Designing a small binder for a Ruminococcus antitoxin: predict each change, then check

The target is a ribbon-helix-helix protein from Ruminococcus, the antitoxin component of a toxin-antitoxin system. Every structure and outcome here is computed: each effect is read from a structure prediction model's interface score, and no experiment has confirmed any of them.

Target sequence: MRSKEEKKSITKSIKLSPLQVQQIEEKAKEKNLTFSSYMVDCAVHGNNSITPQMAVRMQELVNMVLEIADSIDSAEYIRKEELRQKAHDLDGLFTSVSPQEKYENLEQKMGLFVEGGLDLWESLK

The binder is a 64-residue, three-helix miniprotein, and it serves as the first template.

Starting binder sequence: SKRLFRILFIALAILASYFMGVFDSDDEYIDATDEFFEAVKNNDDEKLEELQEYYLKKYEEYRQ

The predicted pose of the binder on its target:
Amino acid sequence: MRSKEEKKSITKSIKLSPLQVQQIEEKAKEKNLTFSSYMVDCAVHGNNSITPQMAVRMQELVNMVLEIADSIDSAEYIRKEELRQKAHDLDGLFTSVSPQEKYENLEQKMGLFVEGGLDLWESLK
Amino acid sequence: SKRLFRILFIALAILASYFMGVFDSDDEYIDATDEFFEAVKNNDDEKLEELQEYYLKKYEEYRQ
Repeated sequence: MRSKEEKKSITKSIKLSPLQVQQIEEKAKEKNLTFSSYMVDCAVHGNNSITPQMAVRMQELVNMVLEIADSIDSAEYIRKEELRQKAHDLDGLFTSVSPQEKYENLEQKMGLFVEGGLDLWESLK
Repeated sequence: SKRLFRILFIALAILASYFMGVFDSDDEYIDATDEFFEAVKNNDDEKLEELQEYYLKKYEEYRQ
């Protein structure tokens, strides 16, 4: 990504609590990164810390959402197909080779999922 | 079919809550999903209503 000519030429200072410093140092060491490299990597590429075990557990819940979406009559919920498509997109991310891939896209799609579910709930009240 | 939509809401809410930072650890997420799946399997409407109220409150807190 960056050549050796990509020197860091701009310095920015931030203030952190002792707890924040400790947590960031621990996470950076897990990935064999320096403190600043870890922070830049997370900010630029997004946090991708979902473990394989967690991906499986999240897939179970996504599968339940898909089963329910498939069971809902189209006449009962006009946005049913939109919800189903979003669930399939999310399932694809969890069943991909790397759950770390495109973590930024996962968070965005999950937000749309939640909004869709809330809209569904409000239509039932 | 309100039961089915309630279950759908809770499932979505648990997923969203993970990314909203509601759970302090992965084990808390796992425990929450196990509690939810058990309530669904047992047709435990009282628990499902409790879960719906809990996650609605968490979502409202997050949006504020």

In the model, the binder's helix 1 supplies most of the contact. Its L8, L12, L15 and F19 lie along a greasy stretch of target helix that includes V65, L61, M58 and M110. Helix 2 adds Y29, I30, F36 and F37 around the target's M54, L61 and M64, while D34 forms a salt bridge with the target's R57. Helix 3 contributes little beyond Y59, which rests on the target's V114 and L118.

The first candidate carries I7→E and F9→K in helix 1 and T33→A in helix 2. I7 packs against target I68, F9 against target L118, and T33 hydrogen-bonds to target R57 while touching L61. Does adding two charges and removing a hydroxyl help? The candidate is a better predicted binder, so all three substitutions enter the template. E7 now only grazes target M64 and I68, K9 lies against W121, and A33 rests on R57. Nearby, the binder's L12 gains target V114, G117 and L118. A likely reason is that I7 and F9 each touched just one target residue, so charge there costs little packing.

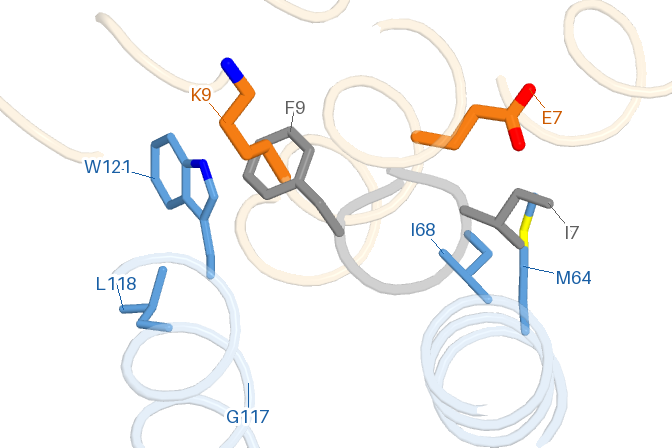
Close-up of I7→E and F9→K near target M64, I68, G117, L118 and W121, with old side chains gray, new ones orange and target residues blue. Each close-up shows one of several predicted models, with close polar atoms joined by dashes; the text counts only contacts that most of the models share.

Next come F19→Y in helix 1, S25→Q in the loop and F37→H in helix 2. F19 packs on target M58, Y103, L106, E107 and M110; F37 packs on E60, L61 and M64; S25 has no steady contact. Would more polar side chains serve as well? Predicted binding is essentially unchanged, and the template stays as it was. Y19 keeps target M110 and adds G111 and V114 but loses the rest, H37 makes only light contact, and Q25 makes none. Perhaps tyrosine holds its place because it keeps the aromatic ring.

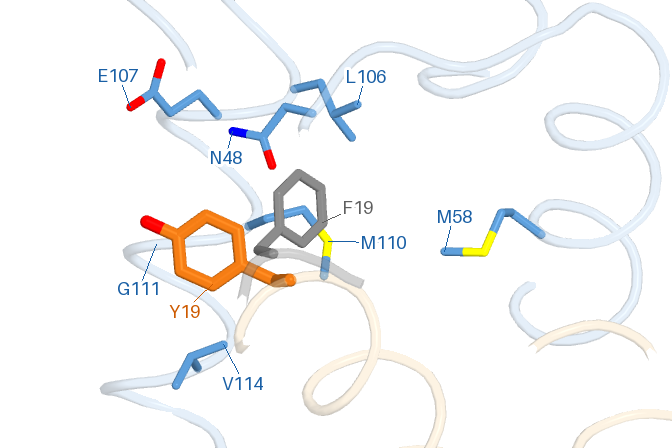
Close-up of F19→Y near target N48, M58, L106, E107, M110, G111 and V114.

Now consider Y18→L in helix 1, D24→Y in the loop and D26→M at the start of helix 2. Y18 packs on target I50, M54 and M58, D26 touches M54, and D24 has no steady contact. What follows from making this region greasier? The candidate is far less likely to bind, by the model, and the template is kept. The prediction settles on no reliable placement, so there are no new contacts to interpret and no way to tell which substitution matters.

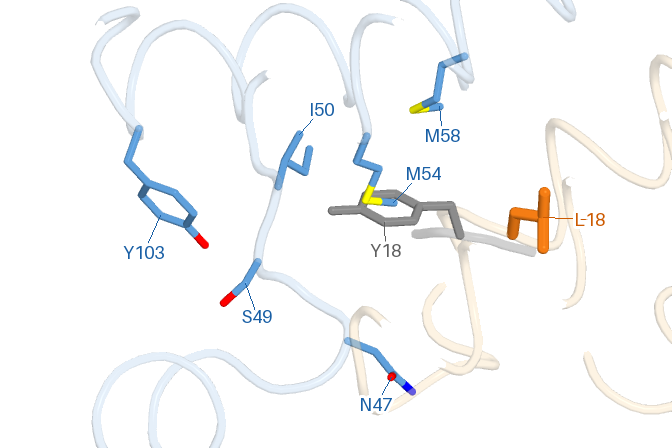
Close-up of Y18→L near target N47, S49, I50, M54, M58 and Y103.

What if F5→T and L15→I in helix 1 are joined by D27→V in helix 2? F5 packs on target I72 and L124, L15 on M58, L61, V62, M110 and F113, and D27 on nothing steady. Together they are predicted to diminish binding greatly, and the template stands. T5 reaches only target W121, I15 keeps only L61 and M110, and V27 remains without contact. Threonine is smaller and more polar than phenylalanine, which may cost greasy packing, though L15→I could share the blame.

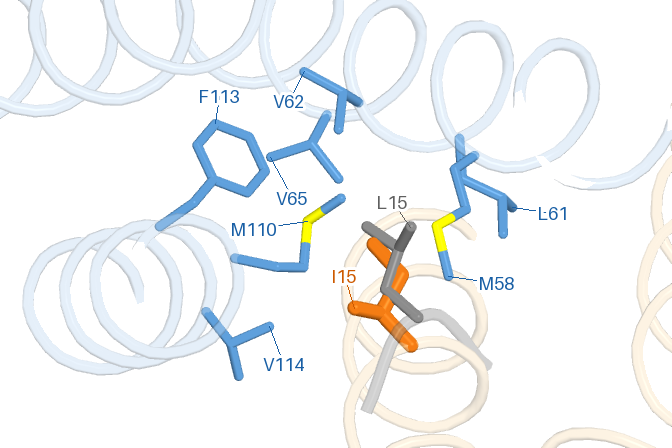
Close-up of L15→I near target M58, L61, V62, V65, M110, F113 and V114.

Position 5 returns with F5→M, alongside D26→N and F37→L in helix 2. F5 still packs on target I72 and L124, D26 on M54, and F37 on E60, L61 and M64. Better or worse? There is a clear predicted gain, and all three join the template. M5 touches target I72, W121 and L124, and its backbone hydrogen-bonds to W121. N26 keeps M54 and its side chain hydrogen-bonds to the backbone of S49, while L37 holds all three of its contacts. Methionine probably suits position 5 by staying large and nonpolar, but the three effects cannot be separated.

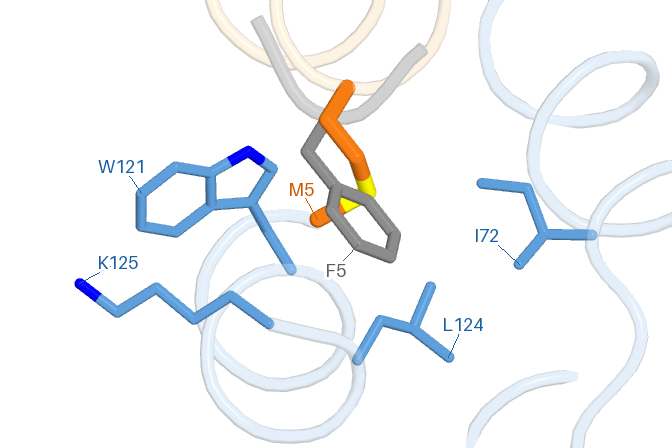
Close-up of F5→M near target I72, W121, L124 and K125.

Can helix 2 give up another ring? This candidate has F36→L, with L56→E and Y62→V in helix 3. F36 packs on target L61 and M64; the other two residues have no steady contact. The model sees no real difference, so the template is unchanged. L36 keeps target M64 but loses L61, which the binder's A33 picks up, while N26 loses its hydrogen bond to S49. Leucine is still nonpolar, which may be enough here.

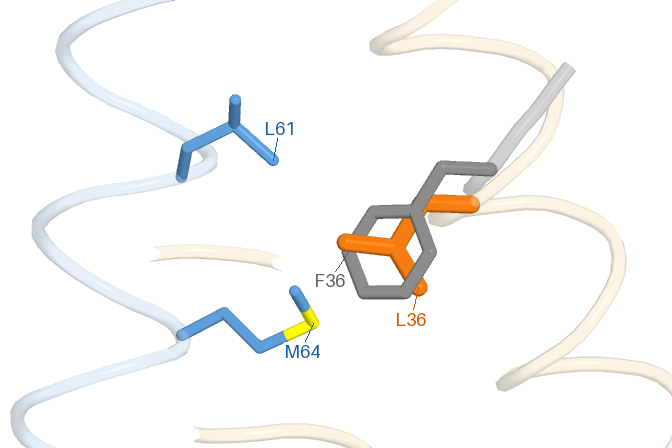
Close-up of F36→L near target L61 and M64.

Four substitutions come next: A11→S and A16→F in helix 1, N26→A and F36→A in helix 2. A11 lightly touches target L61 and V65, A16 packs on V114, N26 hydrogen-bonds to the S49 backbone and touches M54, and F36 packs on L61 and M64. Does a large ring at 16 repay the losses in helix 2? By the model, this is a far poorer binder, and the template remains. F16 does gain target E107, M110 and G111, S11 still touches lightly, A26 keeps only M54, and A36 touches nothing. One possibility is that a bulky ring crowds the spot alanine filled, but the contacts do not prove it.

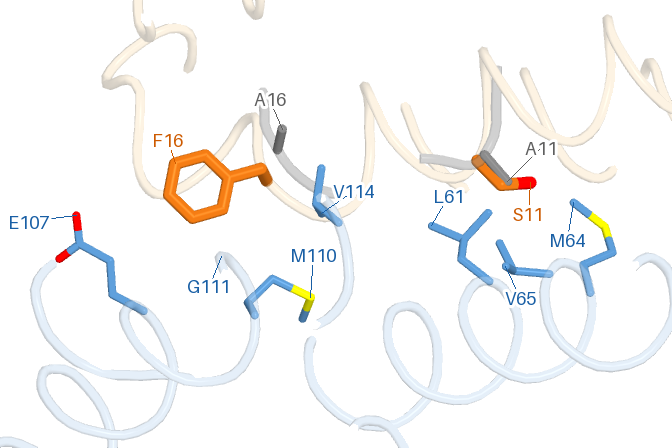
Close-up of A11→S and A16→F near target L61, M64, V65, E107, M110, G111 and V114.

How would the interface take L8→Q and A11→G in helix 1 with Y29→L in helix 2? L8 packs on target V65, I68 and W121, and A11 grazes L61 and V65. Y29 packs on M54, R57 and M58, and its side chain hydrogen-bonds to the M58 backbone. A large predicted loss follows, and the template is retained. Again no dependable pose emerges, so new contacts cannot be read. Polar glutamine in a greasy site is a plausible culprit, not an isolated one.

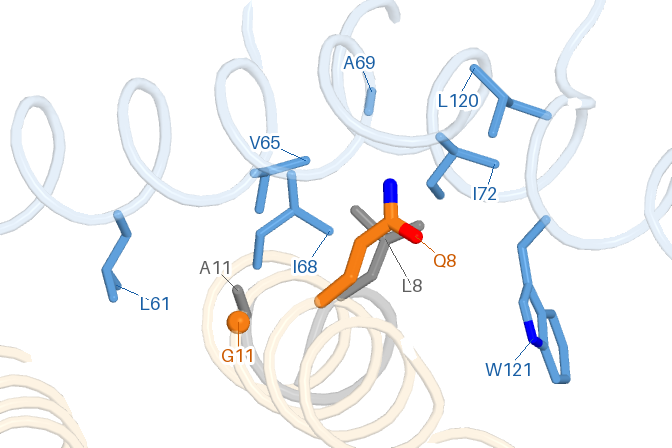
Close-up of L8→Q and A11→G near target L61, V65, I68, A69, I72, L120 and W121.

The next candidate pairs A16→G in helix 1 with Y29→F and I30→L in helix 2 and Y62→V in helix 3. A16 packs on target V114, Y29 has the contacts just described, I30 packs on Q53 and M54, and Y62 has no steady contact. Is losing a hydroxyl and a methyl affordable? The set is predicted to boost binding, and all four substitutions are carried forward. G16 barely meets target V114, F29 keeps M54 and M58 but gives up R57 and the hydrogen bond, L30 adds R57, and V62 touches nothing. With several contacts lost overall, the contacts do not explain the gain.

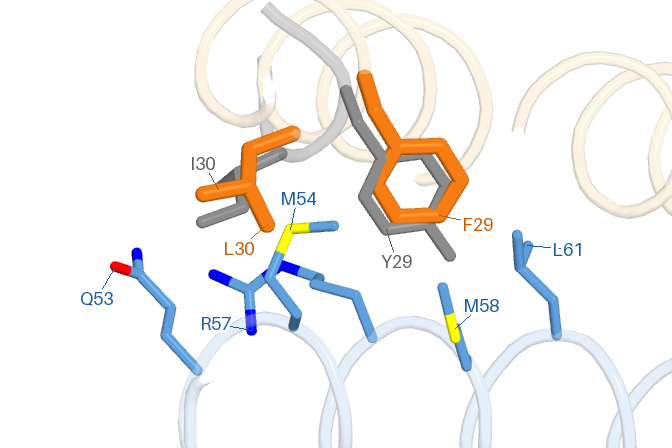
Close-up of Y29→F and I30→L near target Q53, M54, R57, M58 and L61.

Would bigger side chains fill helix 1 better? Here L8→F and L12→F accompany L30→I in helix 2. L8 packs on target V65, I68 and W121; L12 on V65, F113, V114, G117 and L118; L30 on Q53, M54 and R57. The prediction falls sharply, leaving the template in place. F8 swaps target W121 for A69 and G117, F12 loses L118, I30 loses R57, and the backbone hydrogen bond from M5 to W121 disappears. Phenylalanine's extra bulk may disturb the neighboring fit.

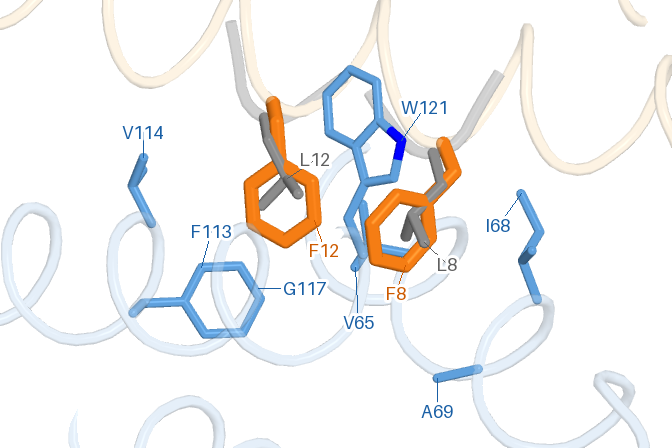
Close-up of L8→F and L12→F near target V65, I68, A69, F113, V114, G117 and W121.

L8→F appears again, now with L4→F and E7→Y, all in helix 1. L4 packs on target I68, E7 just brushes it, and L8 is as before. Does the company matter? The candidate is predicted to bind about as well as the template, which stays. F4 and Y7 both pack on target I68, F8 again trades W121 for A69 and G117, and M5 again loses its backbone hydrogen bond. So L8→F need not be ruinous in every setting, although its partners here could be masking a cost.

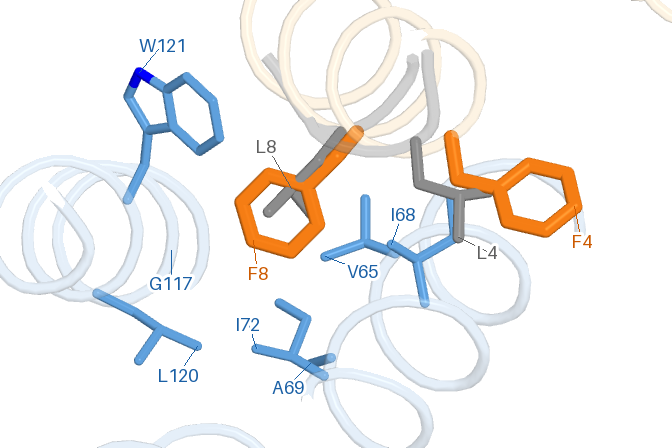
Close-up of L4→F and L8→F near target V65, I68, A69, I72, G117, L120 and W121.

What of trimming helix 1 with L15→V and F19→V, plus L30→I in helix 2? L15 packs on target M58, L61, V62 and M110, F19 on M58, Y103, L106, E107 and M110, and L30 on Q53, M54 and R57. The result is a much poorer predicted binder, and the template holds. V19 keeps only target M110, V15 trades V62 for V114, and I30 keeps all its contacts. The likeliest reason is the loss of the large aromatic ring at 19, though L15→V may contribute.

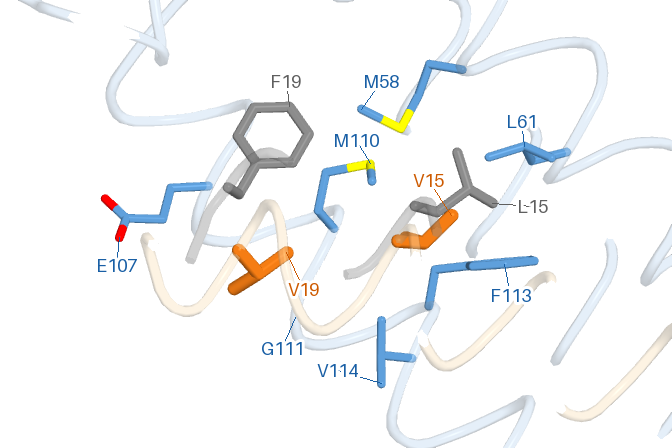
Close-up of L15→V and F19→V near target M58, L61, E107, M110, G111, F113 and V114.

One substitution per helix follows: K9→F, F29→V and R63→N. K9 packs on target L118 and W121, F29 on M54 and M58, and R63 forms a salt bridge with E115. Is the charge at 63 worth keeping? This candidate is less likely to bind, by the model, and the template is unchanged. F9 keeps only target W121, V29 only M54, and N63 has no steady contact. Neutral asparagine cannot form the salt bridge, which may account for part of the loss.

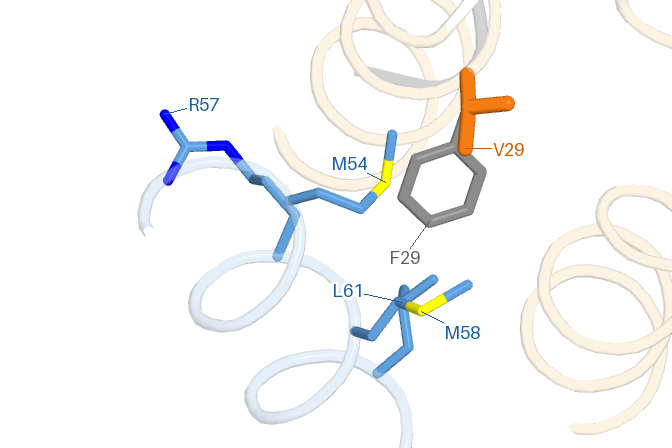
Close-up of F29→V near target M54, R57, M58 and L61.

Could methionine improve the start of helix 1? The substitutions are L4→M, E7→M and S17→I. L4 packs on target I68, E7 barely meets it, and S17 has no steady contact. The outcome is a predicted loss, plain but not drastic, and the template stays. M4 still packs on target I68, M7 reaches M64 as well, and I17 touches nothing. Added contact at 7 brings no benefit here, and the contacts give no clear reason.

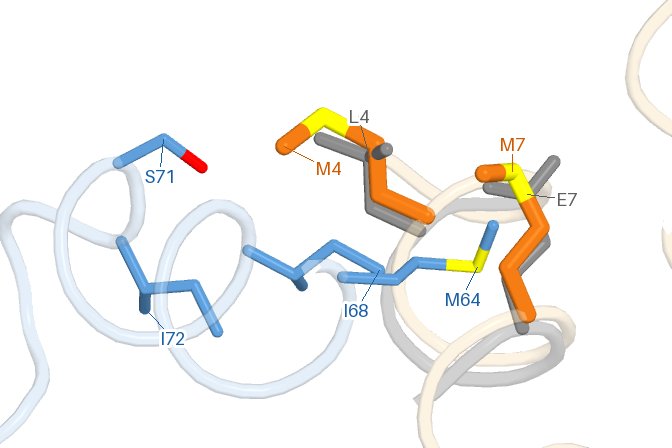
Close-up of L4→M and E7→M near target M64, I68, S71 and I72.

How much can be pared away at once? K9→S in helix 1 joins F29→A and F36→A in helix 2. K9 packs on target L118 and W121, F29 on M54 and M58, and F36 on L61 and M64. Predicted binding holds level, and the template is not replaced. S9 keeps target W121, A29 keeps M54, and A36 touches nothing. Meanwhile the binder's A11 gains L61 and L15 gains F113, which may offset the smaller side chains.

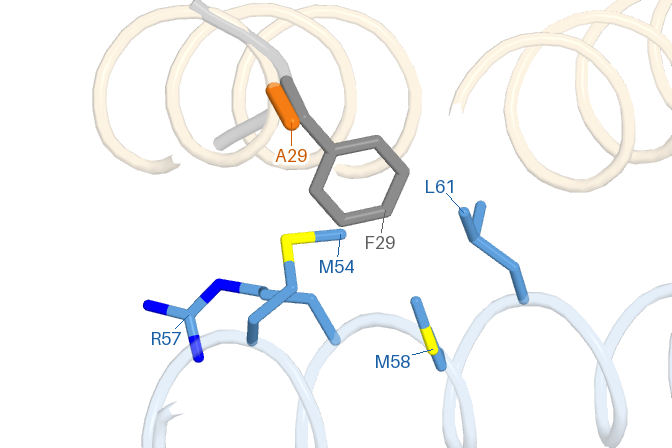
Close-up of F29→A near target M54, R57, M58 and L61.

Consider, too, K9→R and A11→R in helix 1 with L30→A in helix 2. K9 packs on target L118 and W121, A11 grazes L61 and V65, and L30 packs on Q53, M54 and R57. Does a long charged side chain at 11 find a use? Predicted binding drops heavily, and the template is kept. R11 touches target L61, M64, V65 and I68, R9 keeps only W121, and A30 merely grazes R57. Placing a bulky charge among nonpolar residues is a likely cost, but L30→A may matter too.

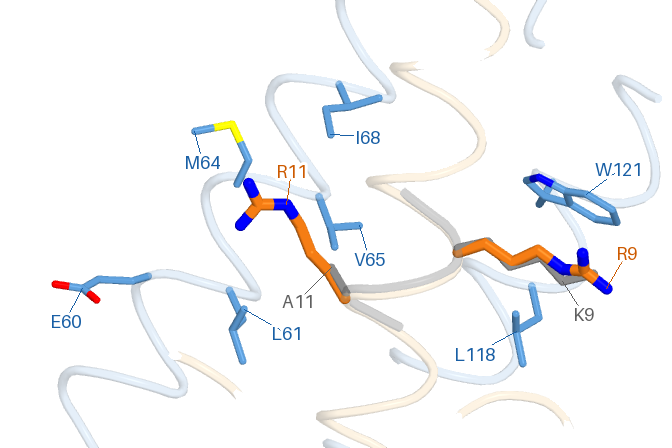
Close-up of K9→R and A11→R near target E60, L61, M64, V65, I68, L118 and W121.

The best design overall is therefore the template formed when A16→G, Y29→F, I30→L and Y62→V joined the earlier gains. It is a far better predicted binder than the starting design.

Best binder sequence: SKRLMRELKIALAILGSYFMGVFDSNDEFLDAADEFLEAVKNNDDEKLEELQEYYLKKYEEVRQ

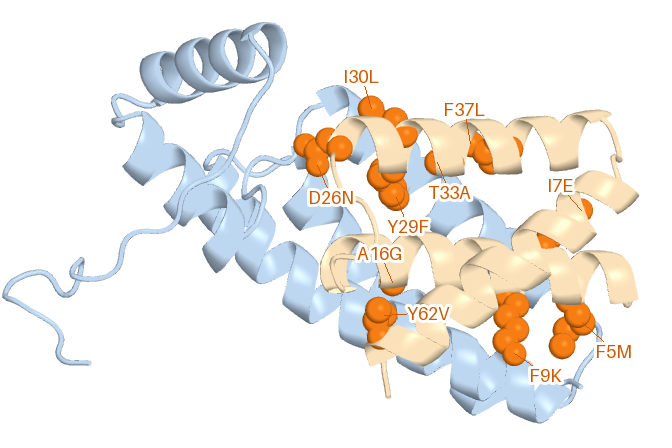
The whole final complex, with the target pale blue, the binder pale orange and the side chains that differ from the start shown as orange spheres.

What does this target want? The predictions favor a nonpolar face on helix 1: L4, M5, L8, L12 and L15 against target residues from M58 to I72 and from M110 to L124, with an aromatic residue at 19. Position 5 does well with methionine and badly, in company, with threonine. On helix 2, the favored template has N26 beside S49, F29 and L30 over M54, and D34 paired with R57; D34 itself was never varied. On helix 3, R63 opposite E115 looks worth keeping. Positions 7, 9 and 36 appear more forgiving, though not in every combination. The predictions advise against glutamine at 8, arginine at 11, a large ring at 16 and valine at 19, with the caution that each was tried alongside other changes. Finally, more contacts did not reliably mean stronger predicted binding: F16 and R11 both gained neighbors in candidates that fared far worse.